The target is the Toprim domain of recombination protein RecR from Acidothermus cellulolyticus.

Target sequence: TVLCVVEEPKDVVAIEKTREFHGRYHVLGGAISPIDGIGPDDLRIRELLQRLADGTVKELILATDPNLEGEATATYLARLVKPLGVRVTRLASGLP

Starting antibody Fv, numbered sequentially along each chain: VH: QVQLVQSGAEVKKPGASVKVSCKAFGYTFTDQVMHWVRQAPGQGLEWVGWINAENGDTNYAQKFQGRVTMTRDTSISTAYMELSRLRSDDTAVYYCARIGIGSLGFDIWGQGTMVTVSS VL: DIQMTQSPSSVSASVGDRVTIACRASESVLSLLNWYQQRPGKAPQLLIYAATRRASGVPSRFSGSGSGTDFTLTINSLQPEDFATYYCQQIVRPPTTFGGGTKLEIK

The two are predicted to dock like this:
């Protein structure tokens, strides 16, 4: 019932290698980037909402990259889903 | 026991402001977003906005933008909603409501604060 | 904004009856749809969340169904305490919006 949100499929591999997470993943397909013209509508955010709607997800772990784009994406997602009653945790920096 | 306790009823004249308080008990106030909803006499429910108790971020319904201010005081686990330039059609019961972790709904509501705006 | 339309606006029923209340959204709200019960003079109480899930302490005679745009609240075997007003609410997109309410009255 914990869903870990990552930017790209390769991030799933990196987190799996730590052997510390046993939940499911949601891959956004990128990060919010004003320089690259990538906004929230260009990411798989509606698909994320569909997954939350089944009522089984209690916690969302935001594991976007620890850079400007990844933090902007995490902030956007937290502001979107926290008012819906989903616990939100930001993964600490230092991912392998 | 989880509960939300609101300030008492208010009678105001048009043009005045009102500030309603909502004190949280029995849960970690900063973990959750607080919503405000009003209900005019004999009418349905209307969302006013929310405040993130942790960081103070807010989002207001467009109808109230520029007239509503939501704040909180984390040291006393209390949220506030202030509505200015009151009109008679602001007469309503104002509720605070918590959105429950994992429930996707407003699982705890305050008892309501009647605000009457009359000349 | 997403408009929520409830029907009927009122219904008369007897203790023991089965009642259904409909809620229609102007666009898909996925399953992010809640139902509330409000007794006269009281704050609303969460009844159903995520379209189908009963809130803590809610009797099994209450059930919700539907997804997307069309939703139903069903009350099996009405009890005297069920005579109240019922509201649906979408939480998929700000502003969260409520239906106009359905008043359930004693026949």
């Amino acid at each position: 019932t914990v869903l870990c949100v990552v930017e790209e499929p390769k991030d799933v591999v990196a987190i799996e290698k730590t052997r510390e997470f046993h939940g499911r993943y949601h891959v956004l397909g990128g990060a919010i980037s004003p320089i690259d013209g990538i906004g929230p509508d260009d990411l798989r955010i509606r698909e994320l909402l569909q997954r939350l709607a089944d009522g089984t997800v209690k916690e969302l772990i935001l594991a976007t990259d620890p850079n400007l784009e990844g933090e902007a994406t995490a902030t956007y997602l937290a502001r979107l889903v926290k008012p819906l009653g989903v616990r939100v945790t930001r993964l600490a920096s230092g991912l392998p | 026991q989880v509960q939300l306790v609101q300030s008492g009823a208010e009678v105001k004249k048009p043009g005045a402001s009102v500030k309603v308080s909502c004190k949280a008990f029995g849960y970690t106030f900063t973990d959750q977003v607080m919503h405000w909803v009003r209900q005019a006499p004999g009418q349905g429910l209307e969302w006013v906005g929310w405040i993130n108790a942790e960081n103070g971020d807010t989002n207001y319904a467009q109808k109230f933008q520029g007239r509503v201010t939501m704040t909180r005081d984390t040291s006393i686990s209390t949220a506030y909603m202030e509505l200015s330039r009151l009109r008679s059609d602001d007469t309503a019961v104002y509720y605070c409501a918590r959105i429950g972790i994992g429930s996707l709904g407003f699982d705890i509501w305050g008892q309501g604060t009647m605000v009457t705006v009359s000349s | 904004d997403i408009q929520m339309t409830q029907s009927p606006s009122s219904v008369s029923a007897s203790v023991g009856d089965r009642v259904t209340i409909a809620c229609r959204a102007s666009e898909s709200v996925l399953s992010l749809l809640n139902w509330y019960q409000q007794r006269p003079g009281k704050a609303p109480q969460l009844l159903i969340y995520a379209a189908t899930r009963r809130a803590s302490g809610v009797p099994s005679r209450f059930s919700g169904s539907g997804s997307g745009t069309d939703f139903t609240l069903t009350i099996n075997s009405l009890q005297p305490e069920d005579f109240a007003t019922y509201y649906c609410q979408q939480i998929v997109r700000p502003p969260t919006t409520f239906g106009g309410g359905t008043k359930l009255e004693i026949k």

All interfaces described here are computed models, and the effects on binding are predicted from them rather than measured.

The first variant combines heavy p.Ile99Leu with light p.Leu32Ile. In the starting design, which serves as the initial reference, heavy Ile99 in CDR-H3 rests against target Pro83, Leu84 and Gly85, and light Leu32 in CDR-L1 meets target Ala53. The predicted effect is strongly negative. No reliable binding arrangement emerges, so contacts cannot explain the result. Both replacements only move a side-chain branch, which suggests that shape matters at one site or both.

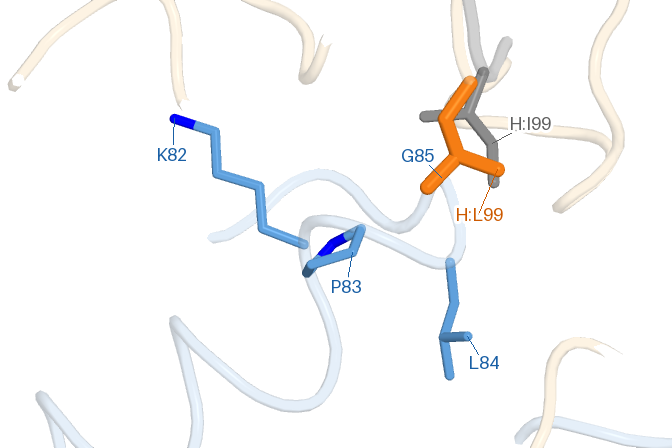
Heavy p.Ile99Leu is overlaid on the earlier pose beside target Lys82, Pro83, Leu84 and Gly85, with the old side chain gray, the new one orange and target residues blue. The close-ups each come from a single predicted structure, whose polar contacts are dashed; a bond that most other predictions lack is treated as absent in the text.

Light p.Leu32Ile, opposite target Ala53, is next paired with heavy p.Asn52Asp in CDR-H2, where the asparagine only grazes target Lys82. This variant comes out far ahead in the prediction and becomes the reference. Heavy Asp52 forms a salt bridge with target Lys82, while light Ile32 adds target Leu49 and light Pro94 reaches target Leu80. Heavy Ile99 loses target Pro83, and heavy Gly102 its hydrogen bond to target Gly85. Adding a negative charge beside lysine without adding bulk is a plausible benefit, although it is not tested alone.

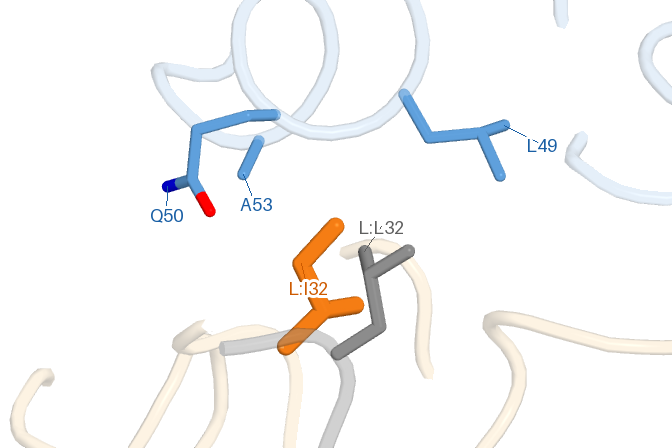
Light p.Leu32Ile is shown near target Leu49, Gln50 and Ala53, with the old binder overlaid on the new pose.

Light p.Ile32Leu restores leucine against target Leu49 and Ala53, while light p.Ile91Leu alters a CDR-L3 residue touching target Leu84. The pair is expected to enhance affinity and is carried forward. Both positions keep their partners, and heavy Leu104 loses contact with target Leu84. Leucine may fit these nonpolar surfaces more comfortably, but the contacts reveal no clear cause.

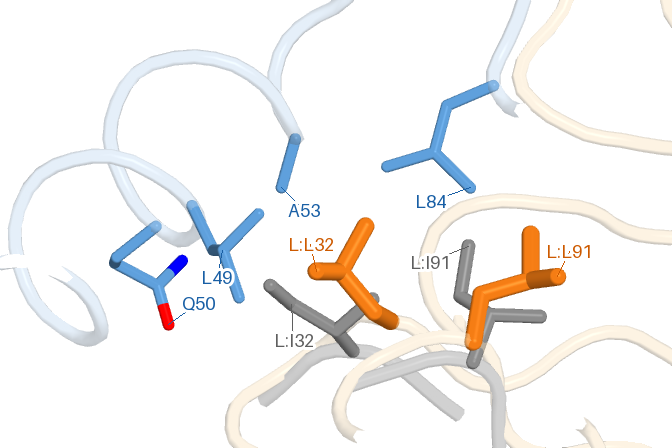
Light p.Ile32Leu and p.Ile91Leu appear with target Leu49, Gln50, Ala53 and Leu84.

Heavy p.Asp57Glu lengthens a CDR-H2 acid that pairs with target Arg79, and heavy p.Ile101Leu reshapes a CDR-H3 residue lying against target Lys58. The variant comes out behind in the prediction. Heavy Glu57 bridges to both target Arg79 and Lys82, but heavy Glu54 loses its own bridge to that lysine, and heavy Leu101 only skims target Lys58 and Gly85. The longer acid may merely displace its neighbour while CDR-H3 packing loosens.

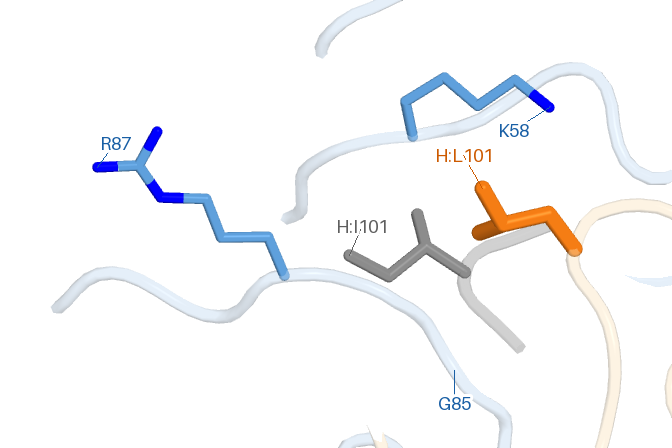
Heavy p.Ile101Leu is drawn beside target Lys58, Gly85 and Arg87.

Heavy p.Trp50Tyr is combined with light p.Ser28Glu. The CDR-H2 tryptophan covers target Arg79 and Pro83, and the CDR-L1 serine hydrogen-bonds through its backbone to target Arg46. Here the predicted effect is negative. Light Glu28 gains a salt bridge to target Arg46, which no longer lies close to the like-charged light Arg93, but heavy Tyr50 retains only target Pro83. The coverage lost with the smaller ring probably outweighs the improved charge pairing.

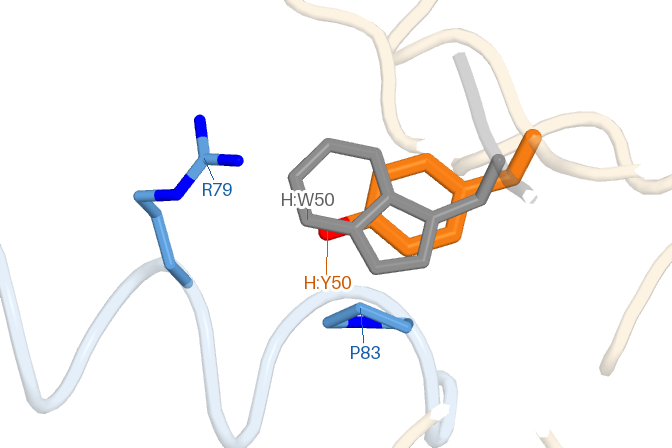
Heavy p.Trp50Tyr is shown against target Arg79 and Pro83.

Another variant joins heavy p.Asp57Glu, at the bridge to target Arg79, with heavy p.Gly102Val in CDR-H3. In the current reference, this glycine shares a backbone hydrogen bond with target Gly85. The combination is expected to reduce affinity sharply, and the binder cannot be placed with confidence. A branched valine might crowd the target or restrict the loop, though no contacts are available to support this.

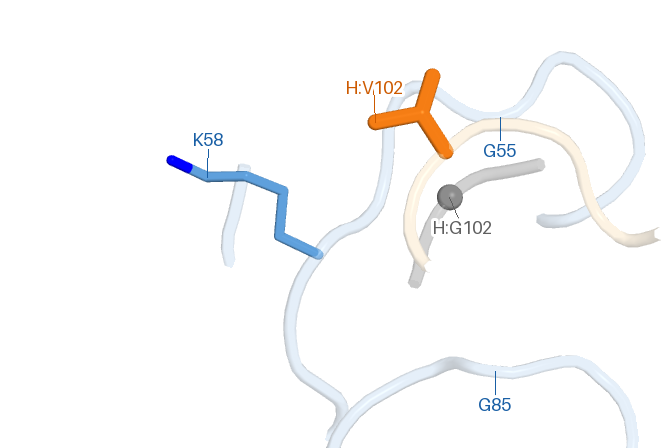
Heavy p.Gly102Val appears near target Gly55, Lys58 and Gly85.

Light p.Thr96Phe changes a CDR-L3 residue that has no consistent contact with the target. The predicted effect is positive, and the replacement enters the reference. The new ring lies against target Pro83 and Leu84, and light Arg93 is no longer close to target Arg46. Because the replacement stands alone, the gain belongs to it, most likely because phenylalanine reaches a nonpolar patch that threonine cannot.

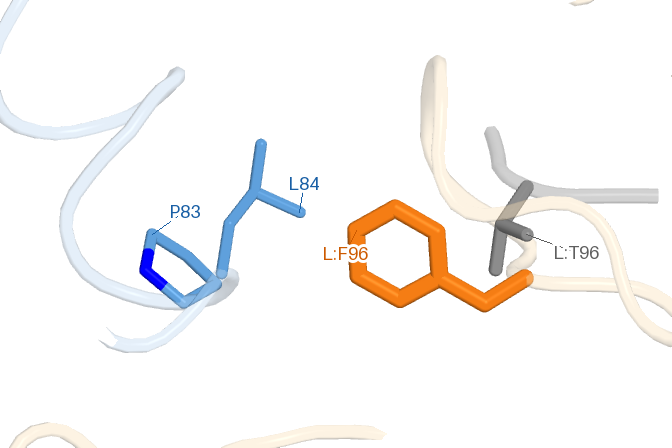
Light p.Thr96Phe is drawn with target Pro83 and Leu84.

Heavy p.Asp57Trp and p.Gly102Tyr place aromatic rings at the salt bridge to target Arg79 and the backbone bond to target Gly85, respectively. In the prediction, this variant falls behind. Heavy Trp57 spreads over target Thr75, Ala78 and Arg79, and heavy Tyr102 leans on target Lys58. Both polar interactions disappear, and the added packing apparently does not make up for giving up the acid and the glycine.

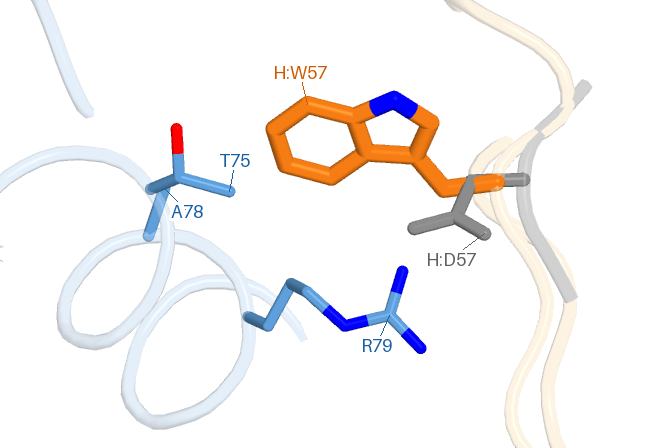
Heavy p.Asp57Trp is shown beside target Thr75, Ala78 and Arg79.

Heavy p.Val33Thr puts a hydroxyl on a CDR-H1 residue touching target Lys82 and Pro83, while heavy p.Asp57Ala removes the acid facing target Arg79. A large negative effect is predicted. Heavy Thr33 touches target Pro83 and hydrogen-bonds to its backbone, but heavy Ala57 has no stable partner. Heavy Glu54, Thr58 and Ile99 also lose their respective contacts with target Lys82, Arg79 and Gly85. Heavy Asp57 may help seat the surrounding loop, although the threonine could share responsibility.

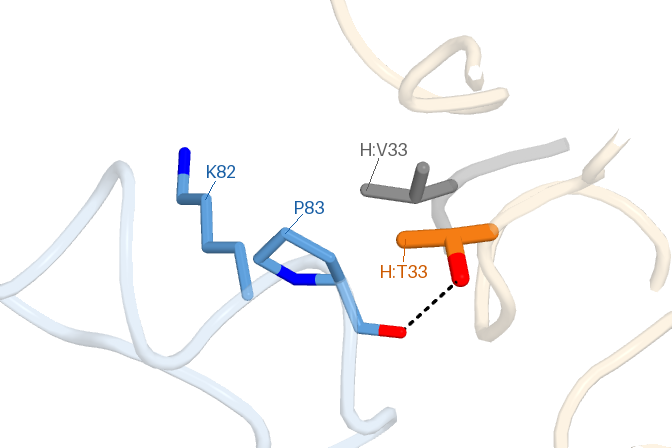
Heavy p.Val33Thr appears with target Lys82 and Pro83.

In CDR-L1, light p.Leu30Gln and p.Ser31Met replace a leucine resting on target Leu49 and Gln50 and a serine that brushes target Ala53. Predicted affinity is essentially unchanged, so the reference stays. Light Gln30 hydrogen-bonds to the backbone of target Arg46, perhaps offsetting the lost packing, while light Met31 remains as peripheral as the serine.

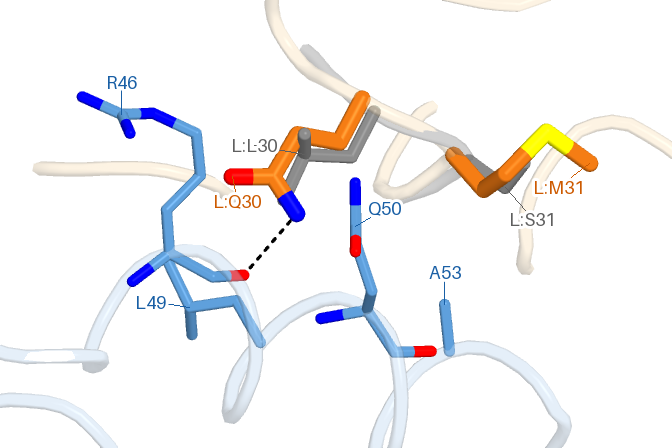
Light p.Leu30Gln and p.Ser31Met are drawn near target Arg46, Leu49, Gln50 and Ala53.

Heavy p.Glu54Arg reverses a CDR-H2 charge paired with target Lys82, and heavy p.Gly100Glu adds an acid where CDR-H3 lightly touches target Gly85. Together they are expected to reduce affinity. Neither new side chain finds a lasting partner. Arginine is probably unwelcome beside the target lysine, and replacing glycine may also constrain the loop.

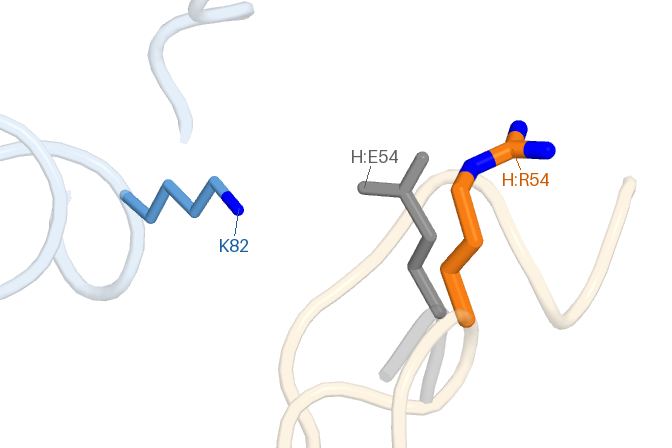
Heavy p.Glu54Arg is shown with target Lys82.

Heavy p.Asp57Arg, opposite target Arg79, is paired with heavy p.Leu104Glu in CDR-H3, where the reference leucine now contacts target Ala53 and Leu84. The prediction puts this variant far behind. No dependable pose is obtained, leaving only chemical inference: the two arginines would repel, and a carboxylate would be costly to bury against nonpolar residues.

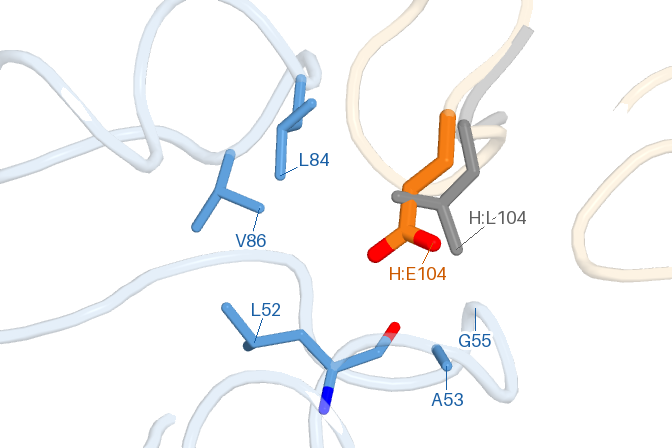
Heavy p.Leu104Glu appears among target Leu52, Ala53, Gly55, Leu84 and Val86.

Light p.Leu30Lys changes the leucine on target Leu49 and Gln50, while light p.Arg53Tyr replaces a CDR-L2 arginine that touches target Asp54 and hydrogen-bonds to its backbone. Affinity is expected to fall greatly. Light Lys30 lies against target Arg46, and light Tyr53 touches target Asp54 without the hydrogen bond. Charge is a likely cause, since one positive group arrives beside an arginine as another leaves an aspartate.

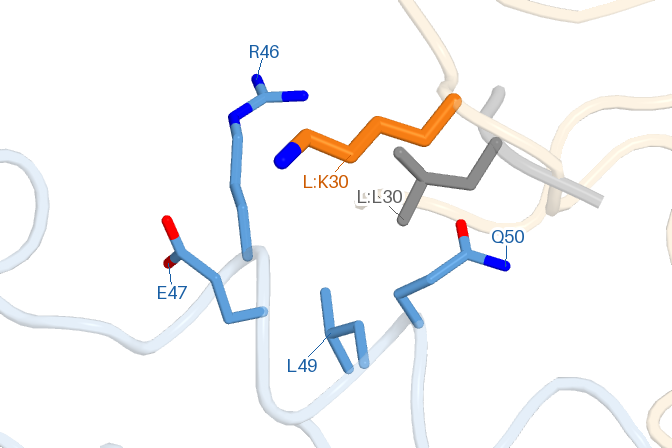
Light p.Leu30Lys is drawn beside target Arg46, Glu47, Leu49 and Gln50.

Heavy p.Glu54Asp shortens an acid bridging to target Lys82, and light p.Leu32Tyr enlarges the residue on target Leu49 and Ala53. The variant comes out level in the prediction and is not retained. Heavy Asp54 loses the bridge, whereas light Tyr32 keeps both partners, hydrogen-bonds to their backbones and reaches target Leu84. The loss and the gains may cancel.

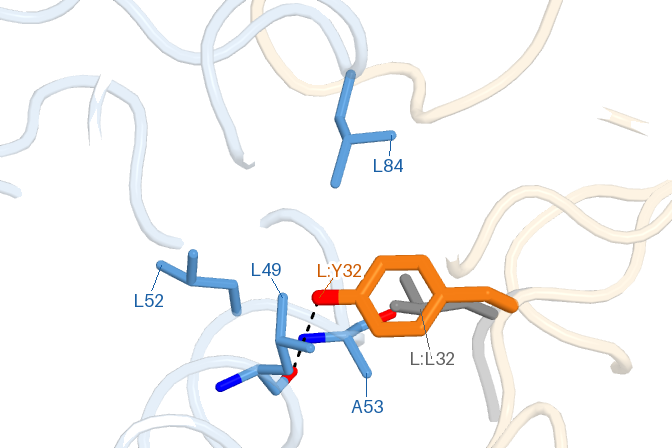
Light p.Leu32Tyr is shown with target Leu49, Leu52, Ala53 and Leu84.

Heavy p.Asn59Trp enlarges a CDR-H2 residue at the fringe of target Arg79, and heavy p.Leu104Met alters the contact with target Ala53 and Leu84. The predicted effect is neutral, leaving the reference in place. Heavy Trp59 settles on target Arg79, heavy Met104 adds target Gly55, and light Leu30 and Ser31 engage target Arg46 and Gln50, respectively. Heavy Gly102 and light Arg53 lose their hydrogen bonds to the target backbone, so the interface seems to rearrange without net benefit.

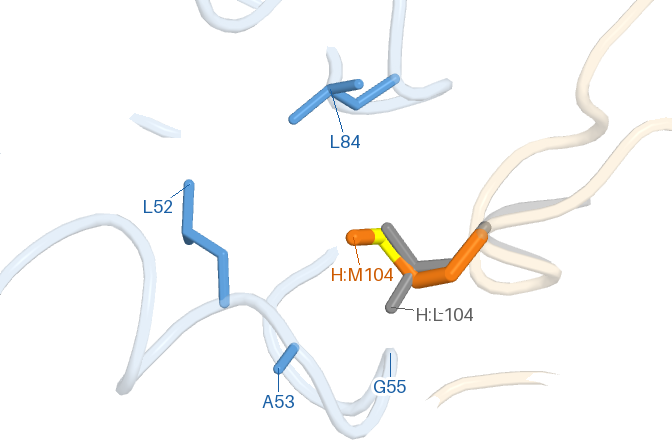
Heavy p.Leu104Met appears beside target Leu52, Ala53, Gly55 and Leu84.

Heavy p.Leu104Gly removes the side chain touching target Ala53 and Leu84, while light p.Ala51Asp changes a CDR-L2 residue with no regular target contact. This pair comes out ahead in the prediction and becomes the reference. Heavy Gly104 only grazes target Ala53, and light Asp51 has no stable partner. Elsewhere, heavy Ile101 gains target Val86, light Leu30 gains target Arg46 and light Tyr49 gains target Asp54, while light Arg53 loses its bond to the target backbone and light Phe96 loses target Pro83. Removing bulk may let neighbouring loops settle differently, but the contacts do not show which replacement is responsible.

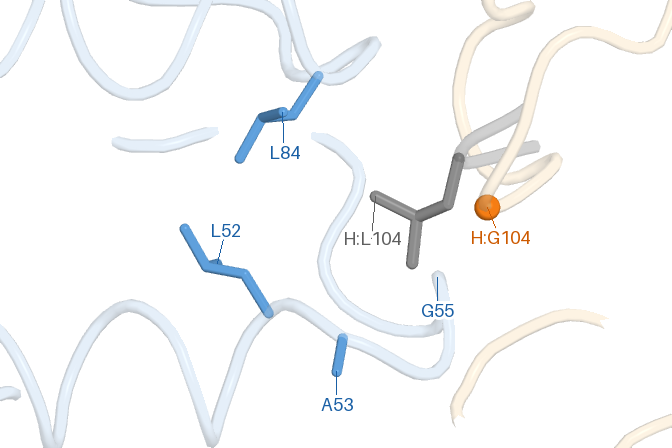
Heavy p.Leu104Gly is drawn near target Leu52, Ala53, Gly55 and Leu84.

Heavy p.Asp31Gln neutralizes a CDR-H1 acid that forms a salt bridge with target Arg87. No appreciable change in affinity is expected, and the aspartate stays. Heavy Gln31 hydrogen-bonds to the same arginine, while heavy Gly102 loses its bond to target Gly85 and light Leu32 loses target Leu49. A neutral polar partner appears sufficient here.

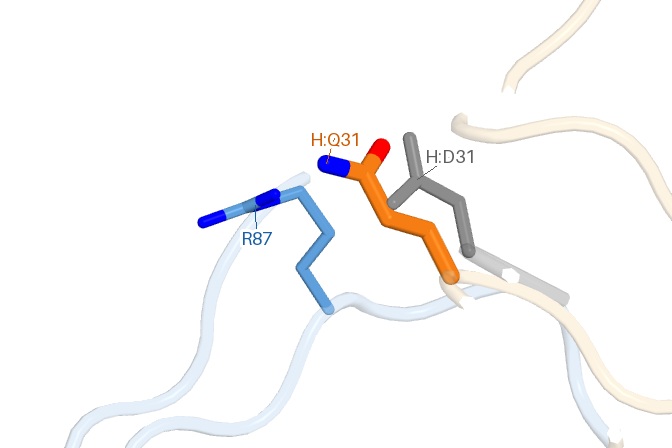
Heavy p.Asp31Gln is shown facing target Arg87.

The best design overall carries heavy p.Asn52Asp and p.Leu104Gly with light p.Ala51Asp, p.Ile91Leu and p.Thr96Phe. It comes out far ahead of the starting design in the prediction, and its interface is modelled with confidence.

Its sequence is: VH: QVQLVQSGAEVKKPGASVKVSCKAFGYTFTDQVMHWVRQAPGQGLEWVGWIDAENGDTNYAQKFQGRVTMTRDTSISTAYMELSRLRSDDTAVYYCARIGIGSGGFDIWGQGTMVTVSS VL: DIQMTQSPSSVSASVGDRVTIACRASESVLSLLNWYQQRPGKAPQLLIYADTRRASGVPSRFSGSGSGTDFTLTINSLQPEDFATYYCQQLVRPPFTFGGGTKLEIK

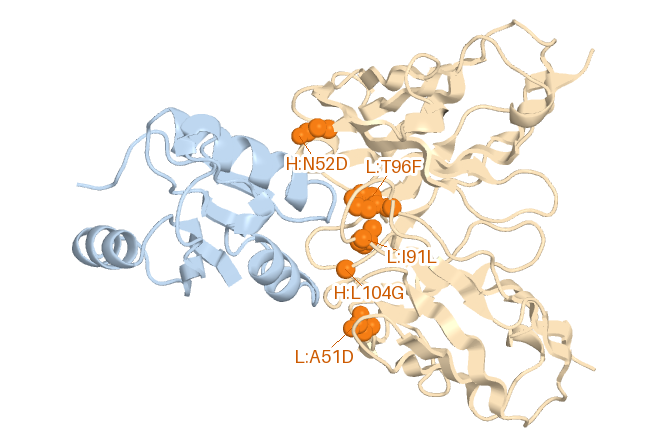
The whole final complex is shown with the target pale blue, the binder pale orange and side chains that differ from the start as orange spheres.

Against this target, the predictions favor an acidic CDR-H2 beside a closely fitted nonpolar patch. Heavy Asp52 and Glu54 pair with target Lys82, and heavy Asp57 with target Arg79. Every variant replacing heavy Asp57 falls behind, although each also carries a second replacement. Around target Pro83 and Leu84, the favored residues are aromatic heavy Trp50 and light Phe96 and aliphatic heavy Val33, heavy Ile99 and light Leu91, with heavy His35 hydrogen-bonding to the target backbone. The preferred CDR-H3 has isoleucine at heavy 101 and glycines at heavy 102 and 104, while light Leu32 covers target Leu49 and Ala53 and light Arg53 supplies a positive partner for target Asp54.

The predictions tolerate glutamine at heavy 31 and, in paired variants, glutamine at light 30 or tyrosine at light 32. On the evidence of paired replacements, they disfavor positive charge at heavy 54, heavy 57 or light 30, an acid at heavy 104, bulk at heavy 102 and a smaller ring at heavy 50.